# A nanobody against a helical face of a glycosyltransferase-like domain

A helical surface is awkward to grip. Most of its backbone is already hydrogen-bonded to itself, and this one mixes leucines and a tryptophan with histidines and charged side chains. A binder has to cover the greasy parts without stranding the polar ones.

The target is a glycosyltransferase subfamily 4-like N-terminal domain-containing protein from a marine sediment metagenome, possibly one domain of it. Every structure and binding effect here is predicted by computation, not measured.

Target sequence: MRISFTGTSHRDLTKRQWGELLAYLTKHREEINRIHHGDCINADTQFHALVEHLGMRHLVVLHPPRSSKKRAFCSAPISAAPAPYLKRNRKLATICDVLLAAPAQEREIQRSGTWATIRYARALGRPVKIFIP

Starting nanobody: QVQLQESGGGVVGPGGSLRLACAFSGRTSGISTMAWFRQTPGEERDFVAAIVVALGLPSYGDFVEGRFTITRDNAKNTVNLQMNFLKPEDTADYYCAAIALRRGKPGSWYWGQGTQVTVSS

Here is the predicted structure of the unmutated complex.
């Protein structure tokens, strides 16, 4: 099972989101064979740390932003070339079997990168698991 | 190699409490995460709780519903599971697990032998 993660670059994961993501990864550890995320500050960084704590770093592929200010520079075996926001969101939604999403708000908002990625994944018929704050 | 030993299992009535403990010994450097799983006959092990050692932050399976608490005792090299408001559905073998990180390789999983919890009506 290939997973993609998307989350906000504007705040850290809540304790709820962190705990539920850890539970998901631990429960599905034997099914997961690839882990994609955006290599952004805040949520992506914390998600990456969870993956590392579970000894799953070898499965990670990074999809970093062009902006060095937004980029976390997580350590992973594979990293795609930095790309613009829309291209990264579409890629994350396209390459997964399941999208894991940790938005900053429980309600869907128009100008959220996380919610945009959710909408792309839903349009492609990809299952989405949302981790509300 | 890491050795894990569970204790604290037993028989309790519905609504009762038990405290499980997992002692770990041996080559404990590199242990990143400690967890509890449970298993009923003929089923896969189900996730109960985890704690990331360095962060002390816990995680729980959906069925826990706030009834269980995982804690780590650094001085004793133990991880404990306080189980409150036990239901017959909580009847299972409970396994302690540890994830050891390996440089440049997948993490190694170590398992205890299990301790039985029986919630009888």

Numbering runs sequentially along each chain and follows no antibody scheme. The site comprises two helical stretches of the target, W18 to E30 and L50 to H58, with G55 in a loop. Each candidate carries one swap in the nanobody and is compared with the parent, the best design up to that point.

1. G107→F changes a CDR3 glycine whose backbone hydrogen-bonds to the backbone of target G55. Think of this swap as a large predicted downgrade to binding. No reliable pose emerges, so there are no new contacts to read. Two backbones this close probably leave little room for a side chain, and the loop may also need glycine's flexibility.

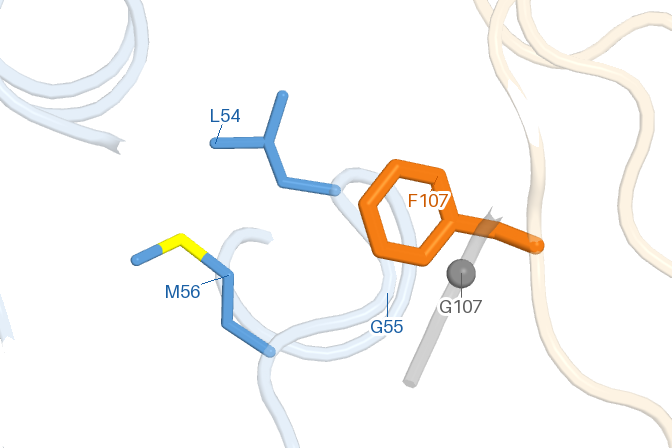
G107→F beside target L54, G55 and M56, with the old residue in gray, the new one in orange and the target in blue. Only one of the repeated predictions is pictured each time, with dashes for its possible hydrogen bonds; the text follows the consensus of the predictions, so the two can differ.

2. V52→T changes a CDR2 valine that rests against target H53. The modelled interface is plausibly less stable afterward. Threonine still touches H53. It has nearly valine's shape but trades a methyl for a hydroxyl, which suggests a cost for taking a polar group out of water without giving it a partner.

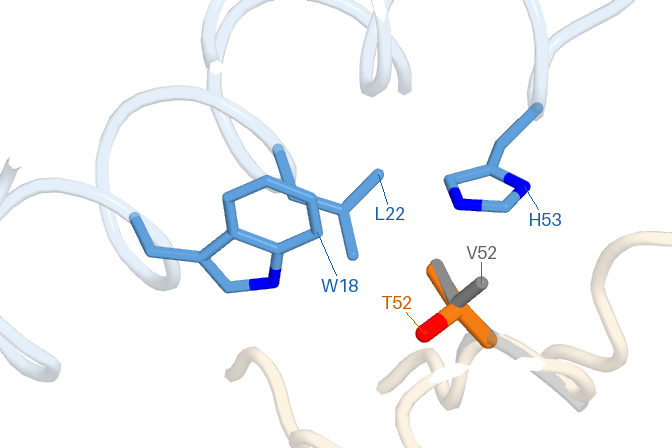
V52→T with target W18, L22 and H53.

3. L57→H replaces a CDR2 leucine lying against target W18. With this swap, contact with the target is expected to weaken. Histidine finds no lasting partner, perhaps being too polar for this patch. Elsewhere, binder S59 loses its hydrogen bond to target A23, W109 replaces F47 against target T26, and binder D62 comes near the like-charged target E20.

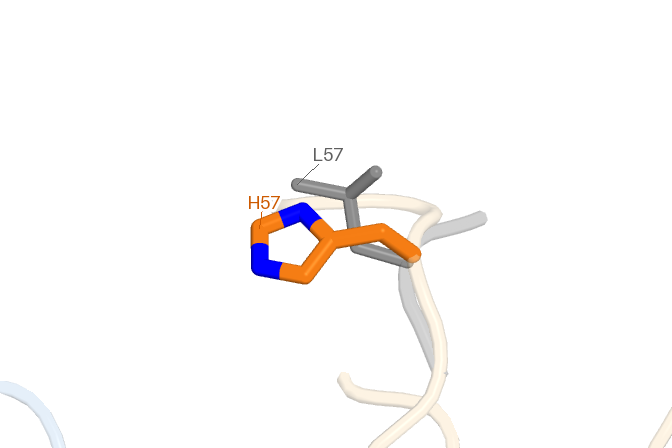
L57→H, with the old binder laid onto the new pose and no target residue close enough to draw.

4. S59→T adds a methyl to a CDR2 serine that touches target G19 and L22 and hydrogen-bonds to the backbone of G19 and A23. Swapped into the parent, it severely impairs predicted binding. Threonine still touches G19 and L22, but both bonds vanish and the pose shifts, separating binder L57 from target W18 and F47 from target T26. A branched side chain is probably too bulky this close to the helix.

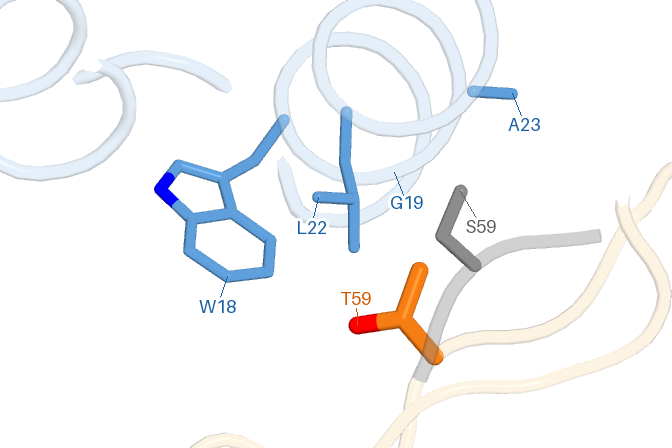
S59→T with target W18, G19, L22 and A23.

5. L55→F enlarges another CDR2 leucine that leans on target W18. Against the parent, this is predicted to make a poorer binder. Yet phenylalanine keeps W18 and reaches target A49 and H53, while binder T33, V52 and G107 also gain contacts. The contacts do not explain the loss, a reminder that touching more need not mean fitting better.

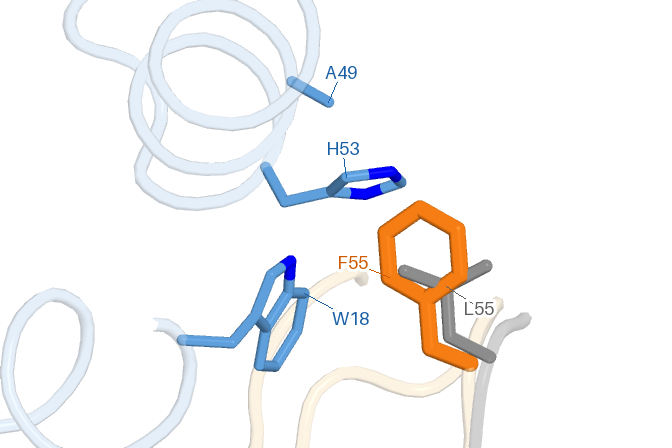
L55→F with target W18, A49 and H53.

6. G107→T puts a small, branched, polar residue at the glycine that bonds to the backbone of target G55. This variant is computed to bind far less tightly than the parent, and it has no dependable pose. Threonine is much smaller than phenylalanine, so the trouble seems to go beyond the bulk of a ring.

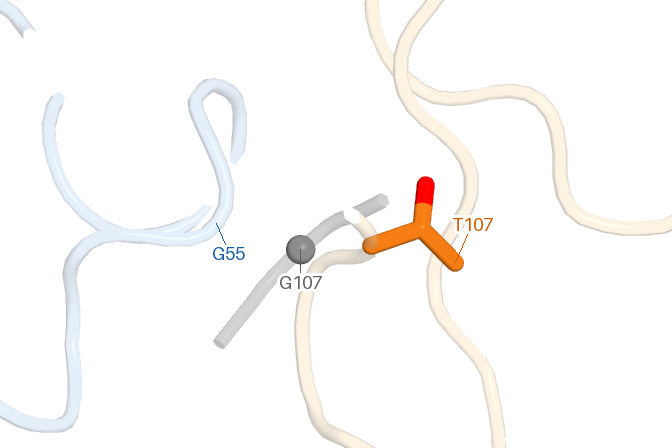
G107→T laid onto the parent's pose, with target G55.

7. S32→Q lengthens a CDR1 serine that sits against target H53 and hydrogen-bonds to its backbone. Think of this as a major downgrade to predicted binding. The complex cannot be placed with confidence. Glutamine can form hydrogen bonds too, but its polar end probably overshoots a partner that serine reaches at short range.

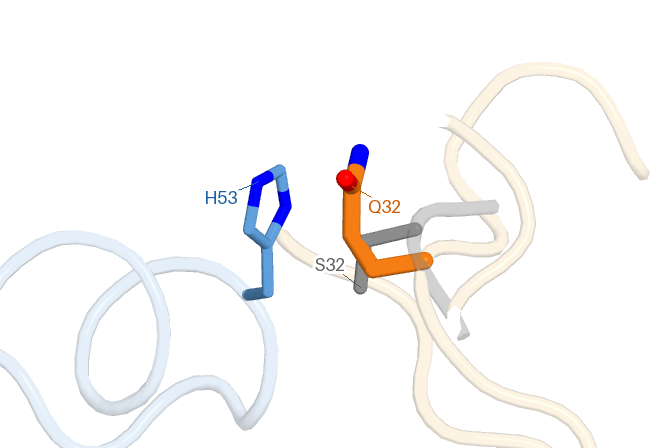
S32→Q with target H53.

8. P106→Q replaces the CDR3 proline that rests on target H58. The resulting interface is plausibly less stable in the model. Glutamine keeps the H58 contact, and binder V52 gains one with target L22. Since no contact is lost, the cause may lie in the loop itself, where proline restrains the backbone just before G107.

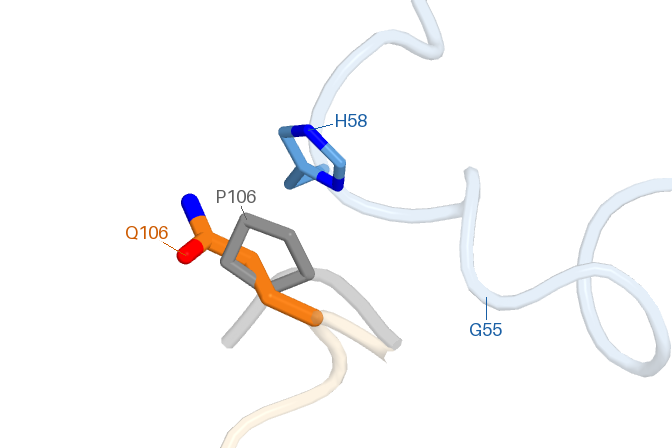
P106→Q with target G55 and H58.

9. W109→Q replaces a CDR3 tryptophan lying against target R29. When it is applied, predicted contact with the target strengthens. Glutamine still lies against R29 and now hydrogen-bonds to it, its amide oxygen being a natural acceptor for arginine. Binder T33 also gains target L54, and target K27 gains contact with binder F37 and a salt bridge with D46. Better polar pairing is a likely reason for the gain. This candidate becomes the parent.

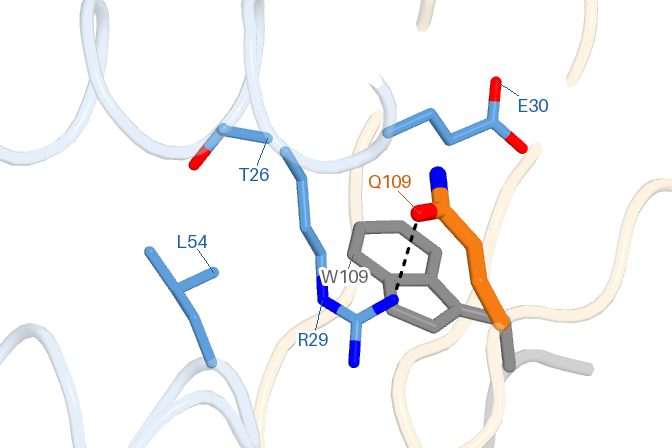
W109→Q with target T26, R29, E30 and L54.

10. G107→S alters the glycine whose backbone, in the new parent, bonds to target R29 as well as G55. This change sharply impairs modelled binding and leaves no trustworthy pose. With serine faring like threonine and phenylalanine, the position appears to need either the absence of a side chain or a backbone shape that glycine adopts most easily.

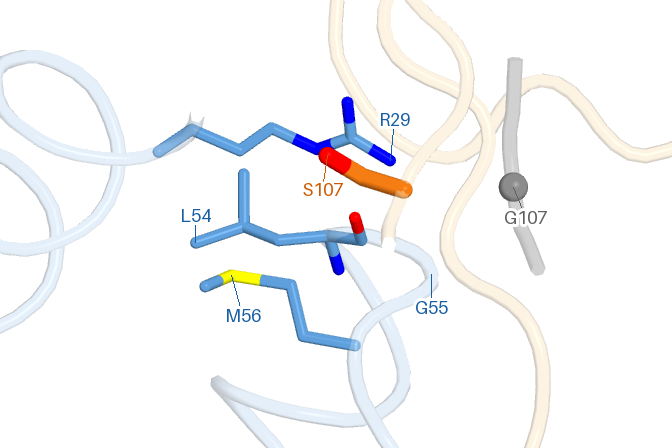
G107→S laid onto the parent's pose, with target R29, L54, G55 and M56.

11. L101→F enlarges a CDR3 leucine that only grazes target E52, H53, L54 and G55. It is predicted to leave the nanobody a much poorer binder than the parent. The ring presses on G55, and binder Q109 no longer lies against target R29. Extra bulk may displace CDR3, so light contact does not necessarily signal spare room.

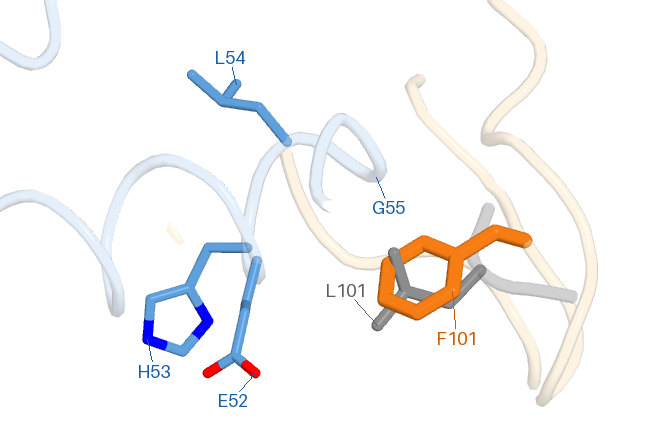
L101→F with target E52, H53, L54 and G55.

12. T33→M changes a CDR1 threonine that hydrogen-bonds to the backbone of target H53 and touches L54. The variant is expected to bind much less tightly than the parent, and no convincing pose is found. Methionine drops the hydroxyl and adds length at once. This candidate cannot separate the two effects, though crowding against the helix is plausible.

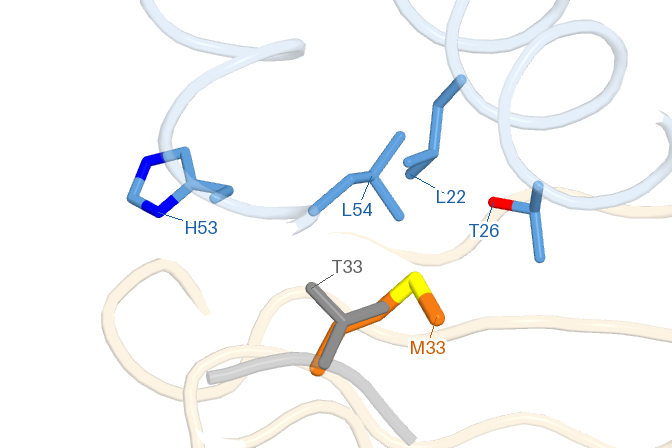
T33→M with target L22, T26, H53 and L54.

13. S32→Y sets an aromatic ring where serine touches target H53 and bonds to its backbone. Think of the swap as a steep drop in predicted binding, again without a reliable pose. Tyrosine keeps a hydroxyl but holds it much farther out. Together with glutamine, it suggests that this position needs a short side chain.

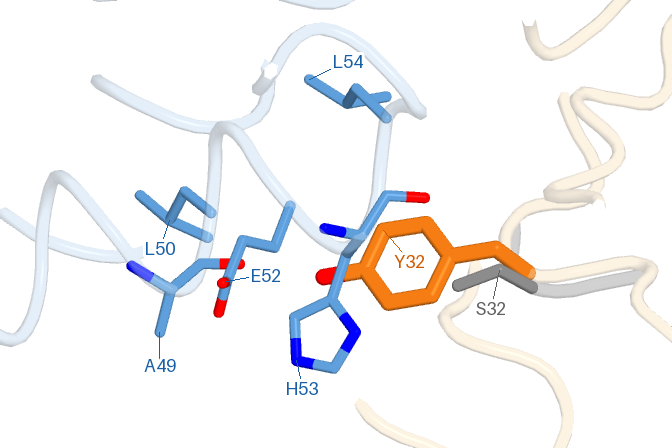
S32→Y laid onto the parent's pose, with target A49, L50, E52, H53 and L54.

14. P58→A replaces a CDR2 proline that just brushes target W18. The predicted interface is plausibly more stable afterward. Alanine itself only skims target G19 and L22, but binder A50, L57 and S59 gain contact with target T26, L22 and A23, respectively. The D46 salt bridge and a contact between binder V52 and target W18 are lost. Removing the proline ring may let CDR2 settle along the helix. This candidate, which also carries Q109, becomes the parent.

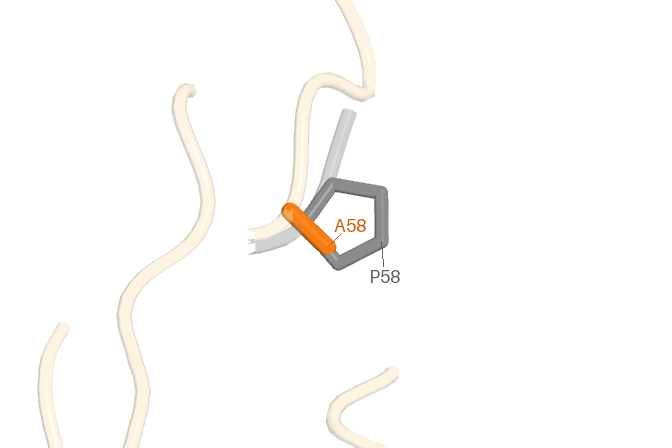
P58→A, with no target residue close enough to draw.

15. T33→V keeps the shape of the threonine that touches target L54 and bonds to the backbone of H53, but removes its hydroxyl. Predicted contact with the target should persist about unchanged. Valine loses the bond and rests against both H53 and L54, which may compensate. Methionine's problem was therefore probably size or shape more than the missing hydroxyl. The parent keeps T33.

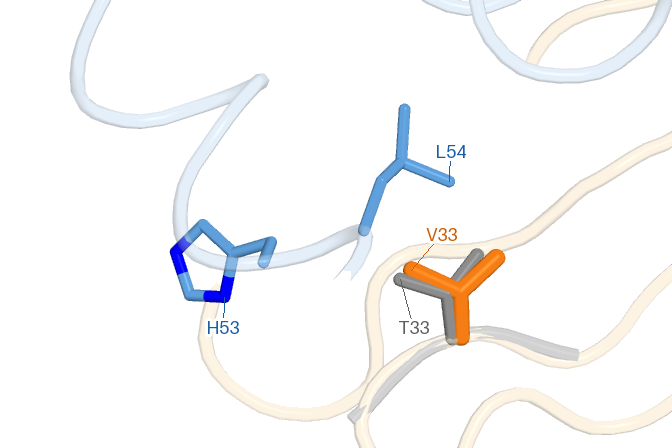
T33→V with target H53 and L54.

16. S59→G removes the side chain of a serine that now touches target G19, L22 and A23 and bonds to the backbone of G19. Swapped into the parent, it boosts predicted binding. Glycine barely meets those residues, and binder L55 loses target W18 and H53, so the contacts offer no direct explanation. Given threonine's result, clearance beside the helix may matter more than the hydrogen bond. The swap is kept.

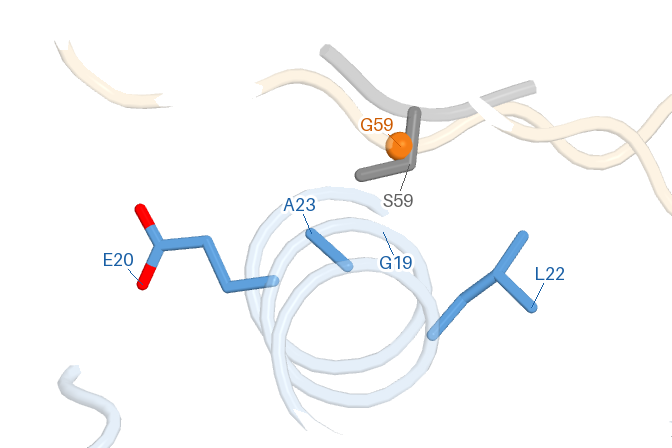
S59→G with target G19, E20, L22 and A23.

The best design overall carries P58→A/S59→G/W109→Q. It has a confidently modelled interface and is predicted to bind far better than the starting nanobody.

Final nanobody: QVQLQESGGGVVGPGGSLRLACAFSGRTSGISTMAWFRQTPGEERDFVAAIVVALGLAGYGDFVEGRFTITRDNAKNTVNLQMNFLKPEDTADYYCAAIALRRGKPGSQYWGQGTQVTVSS

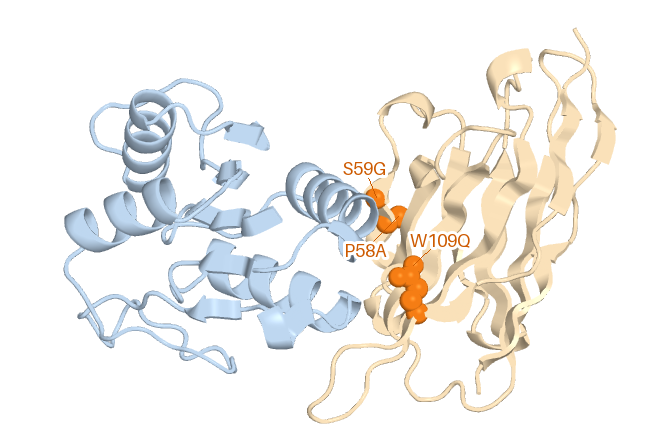
The whole final complex, with the target in pale blue, the binder in pale orange and the side chains that differ from the start as orange spheres.

For this target, the predictions favor a close fit by small residues, supported by nonpolar packing. Around target H53, L54 and G55, they favor a short serine at binder position 32, a compact threonine or valine at 33, and glycine at 107, whose backbone bonds to G55 and R29. Proline at 106 suits target H58, and glutamine is preferred to tryptophan at 109, where it can hydrogen-bond to R29.

Along the other helix, they favor nonpolar V52 and L57 against target W18, L22 and nearby H53, with alanine at 58 and glycine at 59. Binder F37, F47, A50 and I99 complete the packing, mainly around target T26 and L54, but were never varied. The changes to avoid are any side chain at 107, long ones at 32 or 33, branching at 59, polar replacements at 52, 57 or 106, and phenylalanine at 55 or 101.